# Designing an antibody Fv against the copper chaperone PCu(A)C

The binder covers a stretch of strands on the Rheinheimera copper chaperone PCu(A)C that is rich in methionine and histidine, together with a neighbouring loop of charged and polar residues. Everything said here about structure and binding comes from computed predictions rather than measurements.

Target sequence: MRRFIFITAFVASFQSMATDIEIINATVRQPLPERTVSAGYFSIINTSSQAANLVAASSPWFEKVELHQHSYVDGMMRMEHVDGIVVAPNQTVHLQPGGLHLMLFTPKQPLQLDQRVPIELVFENGQKISVAAVVTKIPKQ

Starting Fv: VH: QVQLQQWGAGLLKPSETLSLTCAVYGGPFKYYVWSWIRQPPGKGLEWIGEILLKDDINYNPSLKSRVTMSVDTSKNQFSLKVSSVTAADTAVYFCARKVFGMDMIDVWGKGTTVTVSS VL: QSVLTQPPSASGTPGQRVSISCSGSSSNIGGGGVWWYQQLPGTAPKLLIFSNNKRPSGVPDRFSGSKSGTSASLAISGLRSEDEADYYCAAWDIDLDVYVFGTGTKVTVL

Structure prediction before any mutation:
């Protein structure tokens, strides 16, 4: 009688840093020399049963980052600071030209195309998500 | 409703400095790109430059050596100076609002006719 | 410096369709959006089309825009006498960091 000893390899599963919030397609428009303001774009995917509210953003490569939107009000295009971006359960919100976006103020260094800008996103519930935004000349739709 | 009112001297001699001011009414001043555009008689539009905040200024390279733009946030005003004018600077000068991130000019002043004597 | 090229003139009779071309480069039209401005005689320009094909509030739907590659087009369908004006395309040039206007097209209603 040959007994085969099965060695069960215990694979330690690293718990995913994945949350119910996913950030995709993050970009920063290249600030040319002498320019002090740029724009950032990404999509927020909420797969949870609870609303999420993005309330702040920062980057160590910029002095300040703000949440903004474009909207039509009274037949005029407005650009306004916003206190938060709400993403309903099971919905996606796009930050894109002509809508919601980041304003990035005063780059601390020149930025090269295809460079990855670290951006920290802070949600109302205290959750923080770090993303790497690709520097582009023109955000693609 | 946002309106732009502009003023400045309309008749100059060669070598003088053109100085124009534009005041913004009926809307916010902060976070918009304030622009100057000129149109010589019978010709097309030429972008002179733009200012966002006091320290984000961009000039047309062809004019950069002679142009200064500034803002006065306490008065919701922005200004253009063009030094050492010649007859080639004769034009209608428009102030305008550009929406940051969209590169659209959605509000225009009525224009100021500037004539530089020959 | 970069220039967007337009035909100097275009004409039609009332009710006709008129199209205006705008030709640029990869650093301006090819890399971004196109804007259109209408300038009635003796007035300041006004925004007519933004982001290639979108109309501001109050612009009739007989005005339409399109973009392909490094070129753009403005179309006026159902031409009316009040459409007699100069039309300018514009784009941001990302290499020169400037706002570039087209050469302008005078539309005449016959």
């Amino acid at each position: 009688m040959r007994r085969f000893i099965f060695i069960t390899a215990f694979v330690a599963s690293f718990q995913s840093m994945a949350t119910d919030i996913e950030i995709i397609n993050a970009t920063v428009r290249q600030p040319l020399p002498e320019r002090t303001v740029s724009a950032g774009y990404f999509s927020i995917i909420n797969t949870s049963s609870q609303a999420a509210n993005l309330v702040a953003a920062s980057s160590p490569w910029f002095e300040k980052v703000e949440l903004h939107q474009h909207s039509y009000v009274d037949g005029m295009m407005r650009m306004e600071h916003v206190d938060g971006i709400v993403v309903a359960p099971n919905q996606t919100v796009h930050l894109q030209p002509g809508g919601l976006h980041l304003m990035l103020f005063t780059p601390k260094q020149p930025l090269q195309l295809d460079q990855r800008v670290p951006i920290e996103l802070v949600f109302e519930n205290g959750q923080k998500i770090s993303v790497a935004a690709v520097v582009t000349k023109i955000p693609k739709q | 409703q946002v309106q732009l009112q502009q003023w400045g001297a309309g008749l100059l001699k060669p070598s003088e400095t053109l100085s124009l001011t534009c005041a913004v009414y009926g809307g916010p001043f902060k976070y918009y790109v304030w622009s100057w555009i000129r149109q010589p008689p019978g010709k097309g539009l030429e972008w002179i430059g733009e200012i966002l905040l006091k320290d984000d200024i961009n000039y047309n390279p062809s004019l950069k050596s002679r142009v200064t733009m500034s803002v006065d946030t306490s008065k919701n005003q922005f200004s253009l100076k063009v030094s050492s004018v010649t007859a080639a600077d004769t034009a209608v000068y428009f102030c305008a609002r550009k929406v940051f991130g969209m590169d659209m000019i959605d509000v225009w002043g009525k224009g100021t006719t500037v004539t530089v004597s020959s | 410096q970069s220039v967007l090229t337009q035909p100097p003139s275009a004409s039609g009779t009332p009710g006709q369709r008129v199209s205006i071309s705008c030709s640029g480069s990869s650093s301006n039209i090819g890399g971004g959006g196109v804007w259109w401005y209408q300038q009635l005689p003796g007035t300041a320009p006004k925004l007519l089309i933004f982001s290639n094909n979108k109309r501001p509030s109050g612009v009739p739907d007989r005005f339409s825009g399109s973009k392909s590659g490094t070129s753009a087009s403005l179309a006026i369908s159902g031409l009316r006498s009040e459409d007699e004006a100069d039309y300018y395309c514009a784009a941001w040039d990302i290499d020169l960091d400037v706002y570039v206007f087209g050469t302008g097209t005078k539309v005449t209603v016959l």

Numbering runs sequentially along each chain. Binder residues are marked heavy or light, and each round starts from the working design, the best one so far.

## Round 1: heavy Tyr32Phe/Leu53His/Asp55Arg

What happens when heavy Tyr32Phe/Leu53His/Asp55Arg alters CDR-H1 and CDR-H2 together? Predicted binding is far weaker. Originally, heavy Tyr32 lies against target Arg78 and Met79 and hydrogen-bonds to the latter's backbone, heavy Leu53 meets target Phe105, and heavy Asp55 grazes target Thr36. The variant cannot be placed reliably, and no single substitution can be blamed.

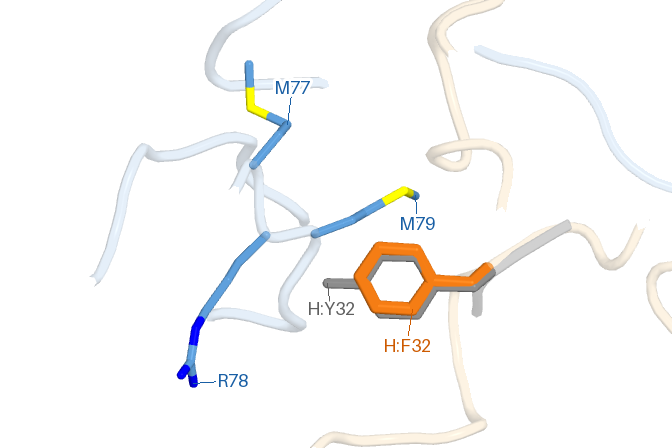
Heavy Tyr32Phe is laid onto the earlier pose, with the old side chain gray, the new one orange, and target Met77, Arg78 and Met79 blue. These views use one predicted model apiece and draw its polar contacts as dashes; only those that persist from model to model count as bonds in the text.

## Round 2: heavy Leu52Tyr

How does an aromatic ring fare in heavy Leu52Tyr? Predicted affinity increases, and this becomes the working design. Both side chains rest on target Val37, so the benefit may be indirect. Heavy Asn58 and light Trp92 now reach target Leu32, although heavy Tyr32 loses some packing.

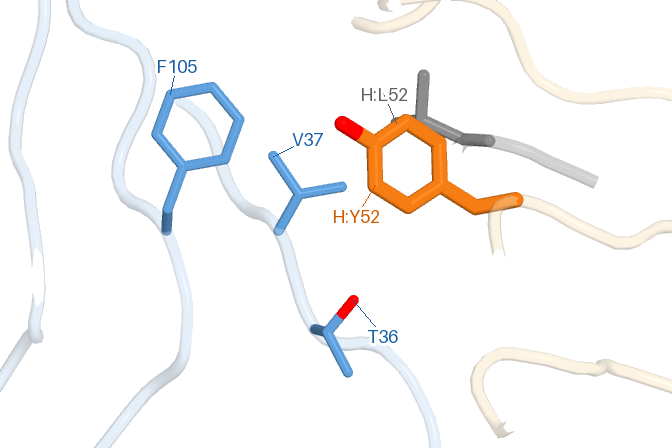
Heavy Leu52Tyr is shown with target Thr36, Val37 and Phe105.

## Round 3: heavy Met102His

What does heavy Met102His do in CDR-H3? It is predicted to diminish binding greatly, leaving no dependable model of the complex. The methionine nestles against target His70, Met77 and Gly98, a fit that a rigid, more polar ring probably cannot copy.

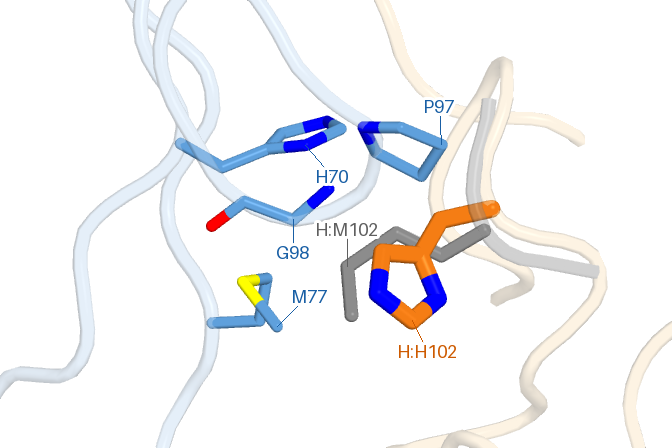
Heavy Met102His appears with target His70, Met77 and Gly98.

## Round 4: heavy Asp103His

And heavy Asp103His, next door? Predicted affinity decreases sharply, and the binder's placement becomes uncertain. The aspartate forms a salt bridge with target Arg29, which a mostly neutral histidine is unlikely to replace.

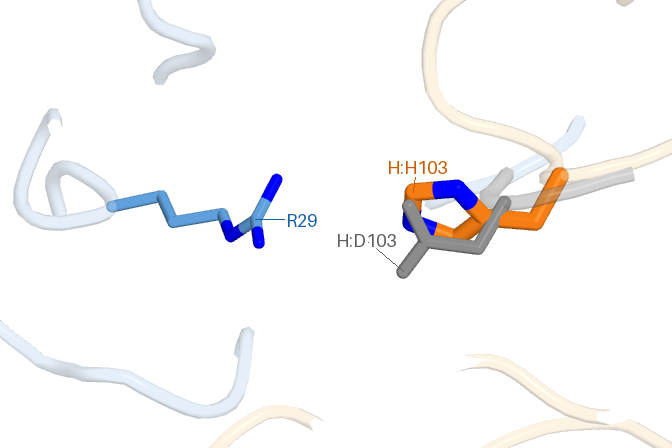
Heavy Asp103His is shown with target Arg29.

## Round 5: heavy Gly101Asn

What comes of adding a side chain with heavy Gly101Asn? Predicted binding is essentially unchanged, so glycine stays. Its backbone hydrogen-bonds to target Tyr41, while asparagine bonds to the same residue and also touches target Ala39. That gain may be offset as heavy Phe100 loses contact with target His70 and Met79.

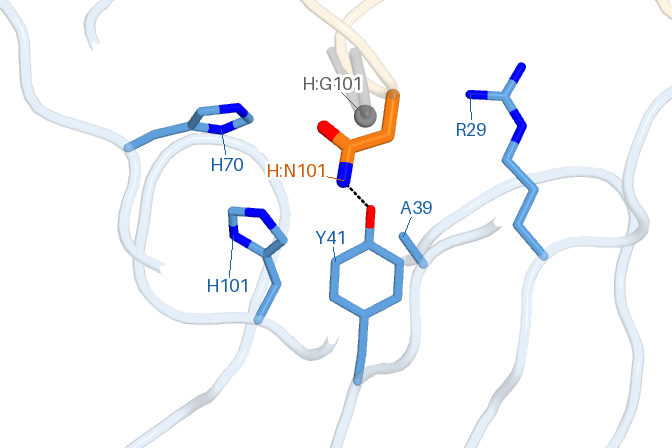
Heavy Gly101Asn appears with target Ala39, Tyr41 and His70.

## Round 6: heavy Tyr52Asn

How does a small amide compare with the ring in heavy Tyr52Asn? Predicted binding is much weaker, and no trustworthy pose emerges. Asparagine is probably too short and polar to cover target Val37 as tyrosine does.

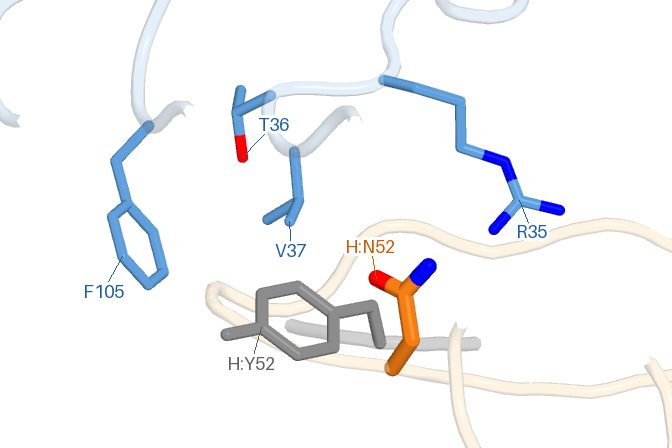
Heavy Tyr52Asn is shown with target Arg35, Val37 and Phe105.

## Round 7: heavy Asp56Ser

What follows from heavy Asp56Ser in CDR-H2? Predicted affinity decreases steeply, with no reliable placement of the binder. The aspartate makes a salt bridge with target Arg35 and hydrogen-bonds to target Thr36. Serine presumably gives up this hold on the loop with nothing to compensate.

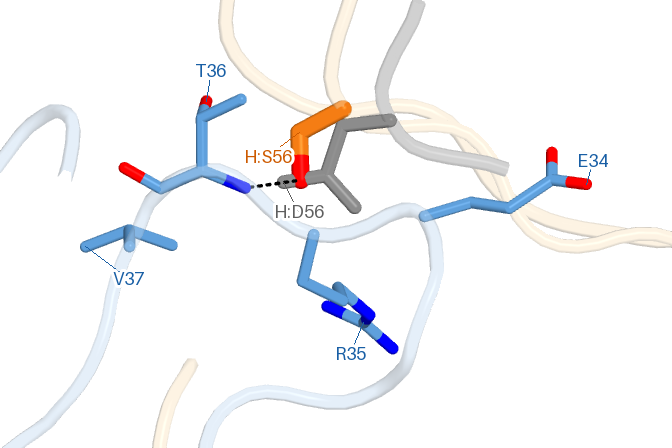
Heavy Asp56Ser appears with target Glu34, Arg35 and Thr36.

## Round 8: light Pro56Val

Does light Pro56Val, in CDR-L2, make a difference? Predicted affinity holds about steady, and proline is kept. Proline leans on target Tyr72, whereas valine only brushes it and target Gly75, suggesting that this contact contributes little.

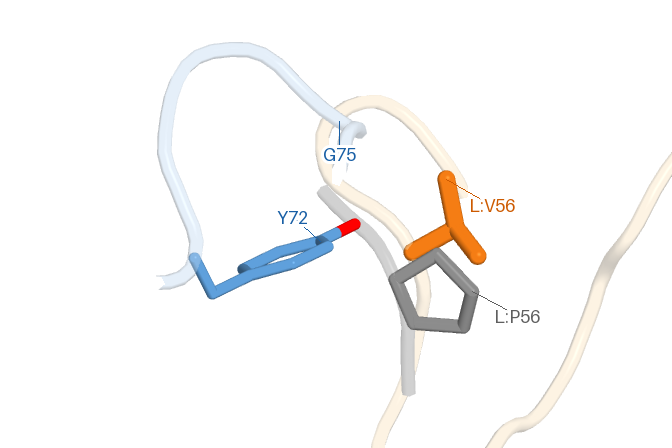
Light Pro56Val is shown with target Tyr72 and Gly75.

## Round 9: heavy Gly101Thr

What does a branched, hydroxyl-bearing residue bring in heavy Gly101Thr? It is predicted to boost binding greatly and joins the working design. A hydrogen bond to target His70 replaces glycine's bond to target Tyr41, and light Ser57 reaches target Gly75. Heavy Phe100 loses the same contacts as in round 5, so threonine's advantage over asparagine may lie in taking over the bond to target His70.

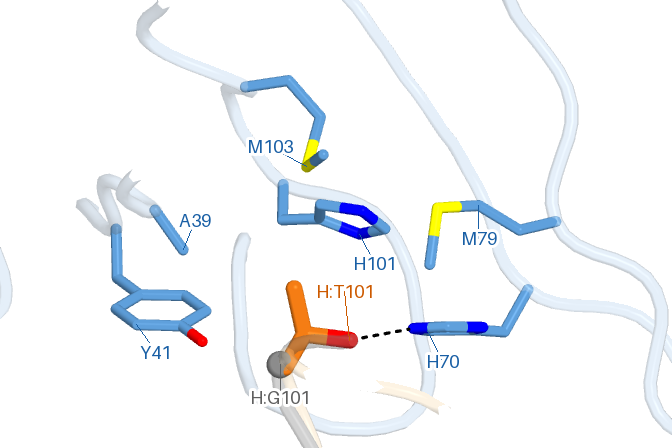
Heavy Gly101Thr appears with target Tyr41, His70 and Met79.

## Round 10: heavy Tyr31Lys

How does the target receive a positive charge from heavy Tyr31Lys? Predicted binding is far weaker. This CDR-H1 tyrosine hydrogen-bonds to target Glu66 and lies against target His68, Met79 and Phe105. Lysine bonds only to the backbone of target Met79, without pairing with the glutamate, so the broad ring and its hydroxyl seem to matter more than charge.

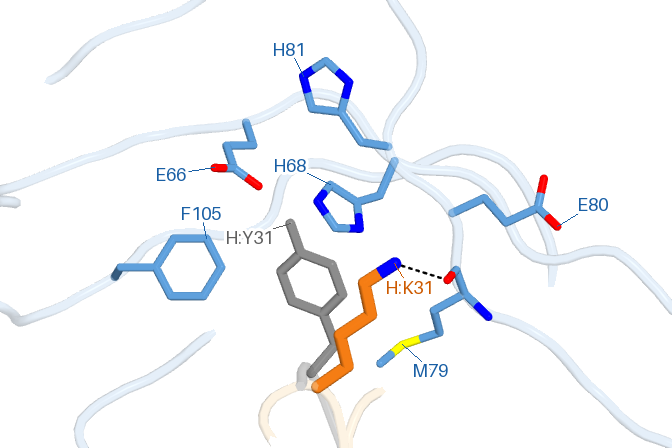
Heavy Tyr31Lys is shown with target Glu66, His68, Met79 and Phe105.

## Round 11: heavy Asp56Lys/Val99Ile and light Trp92Ile

What if heavy Asp56Lys/Val99Ile and light Trp92Ile arrive together? Predicted affinity increases, and all three are carried forward.

Heavy Lys56 gives up the aspartate's bonds to target Arg35 and Thr36 and lies against target Glu34. Meanwhile, heavy Tyr52 and heavy Asp55 close in on target Arg35, perhaps supplying the compensation missing in round 7. Heavy Ile99 presses on target Met77 and Met79, which valine only skimmed, and light position 92 trades target Leu32 for target Ile138. The credit belongs to the set, since none of the three is tested alone.

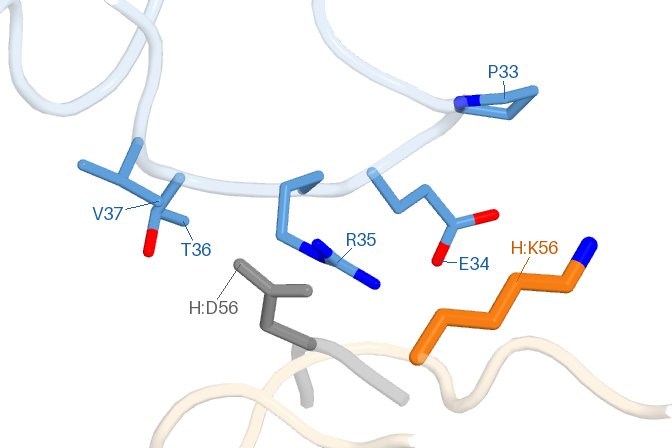
Heavy Asp56Lys appears with target Glu34, Arg35 and Thr36.

## Round 12: heavy Tyr52Ile

Where does a branched hydrophobic residue lead in heavy Tyr52Ile? Predicted binding is weaker. Isoleucine keeps target Val37 but loses target Arg35, whose flat charged group plausibly favors an aromatic partner. Some CDR-H3 packing also disappears.

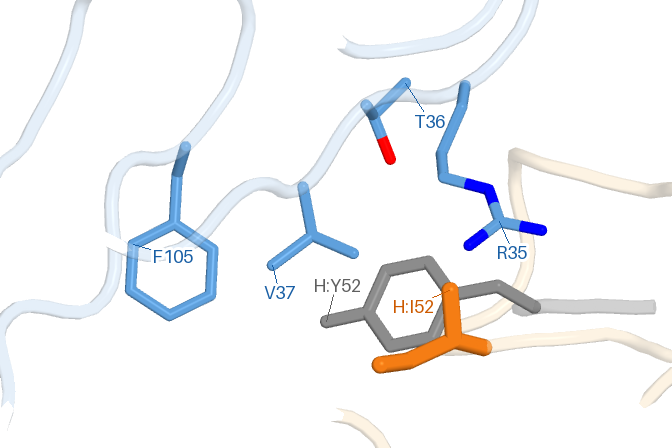
Heavy Tyr52Ile is shown with target Arg35 and Val37.

## Round 13: heavy Tyr52Leu

What about restoring the original residue with heavy Tyr52Leu? This is predicted to diminish binding greatly. Leucine likewise holds only target Val37, while heavy Tyr31 and heavy Phe100 both part from target Met103. The loss exceeds the gain in round 2, suggesting that the interface has come to depend more on the tyrosine.

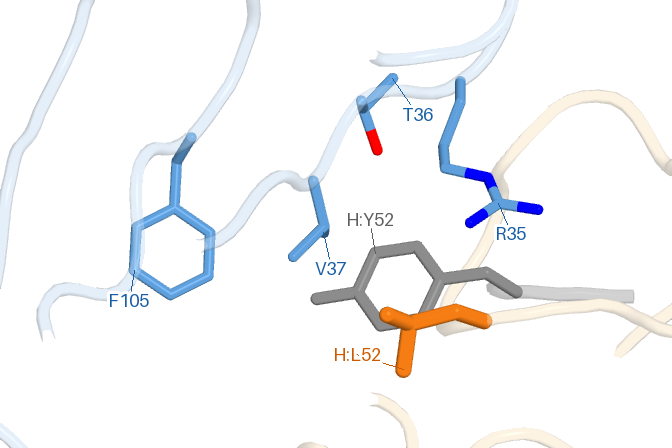
Heavy Tyr52Leu appears with target Arg35, Val37 and Phe105.

## Round 14: heavy Asp55Lys

What does reversing a charge with heavy Asp55Lys do? Predicted affinity decreases sharply. In the working design, this aspartate sits against target Arg35 and hydrogen-bonds to both the backbone and side chain of target Thr36. Lysine touches the threonine without those bonds and may be repelled by the arginine.

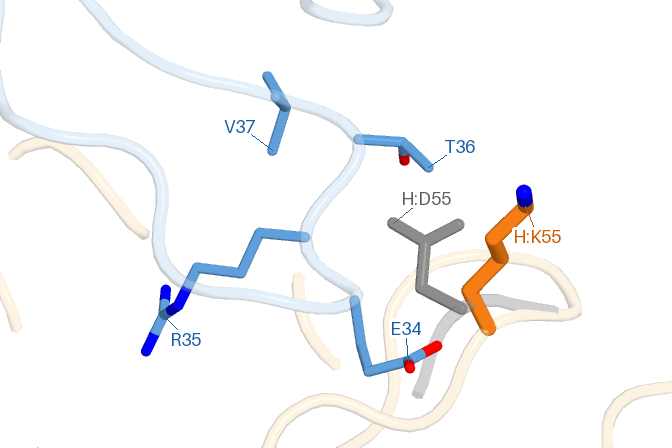
Heavy Asp55Lys is shown with target Arg35 and Thr36.

## Round 15: heavy Tyr52Gln/Ile99Val and light Ser51Thr

How do heavy Tyr52Gln/Ile99Val and light Ser51Thr fare together? Predicted binding is much weaker. Heavy Gln52 keeps target Val37 but loses target Arg35, and heavy Val99 withdraws from target Met77 and Met79. Light position 51 only grazes target Gln141 either way, so the heavy substitutions are the likelier causes, though neither is isolated.

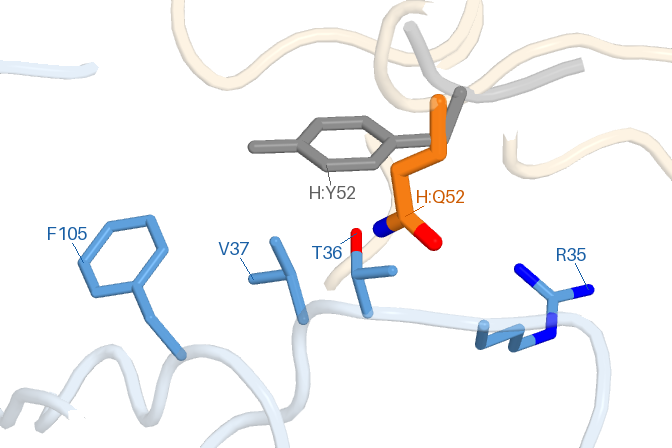
Heavy Tyr52Gln appears with target Arg35, Thr36 and Val37.

## The final design and what the target favors

The best design carries heavy Leu52Tyr/Asp56Lys/Val99Ile/Gly101Thr and light Trp92Ile. Its interface is modelled with confidence, and its predicted binding is far stronger than at the start.

Final Fv: VH: QVQLQQWGAGLLKPSETLSLTCAVYGGPFKYYVWSWIRQPPGKGLEWIGEIYLKDKINYNPSLKSRVTMSVDTSKNQFSLKVSSVTAADTAVYFCARKIFTMDMIDVWGKGTTVTVSS VL: QSVLTQPPSASGTPGQRVSISCSGSSSNIGGGGVWWYQQLPGTAPKLLIFSNNKRPSGVPDRFSGSKSGTSASLAISGLRSEDEADYYCAAIDIDLDVYVFGTGTKVTVL

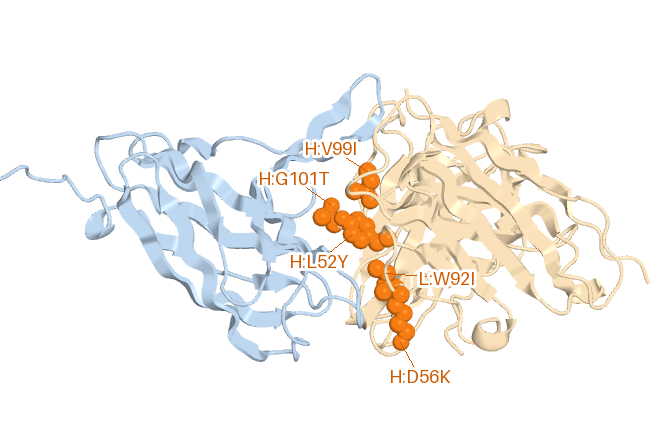
The final complex shows the target in pale blue, the binder in pale orange and the substituted side chains as orange spheres.

Over the target's strands, the predictions favor tyrosine at heavy 31 and hydrophobic packing from heavy Ile99, Phe100 and Met102. They also favor two well-placed polar partners: heavy Thr101 for target His70 and heavy Asp103 for target Arg29.

Along target Arg35, Thr36 and Val37, they favor tyrosine at heavy 52 and a hydrogen-bonding aspartate nearby, supplied in the final design by heavy 55. Heavy Lys56, heavy Ile99 and light Ile92 are supported only as a group.

The predictions argue against lysine at heavy 31 or 55, histidine at heavy 102 or 103, a lone change to serine at heavy 56, and giving up the ring at heavy 52.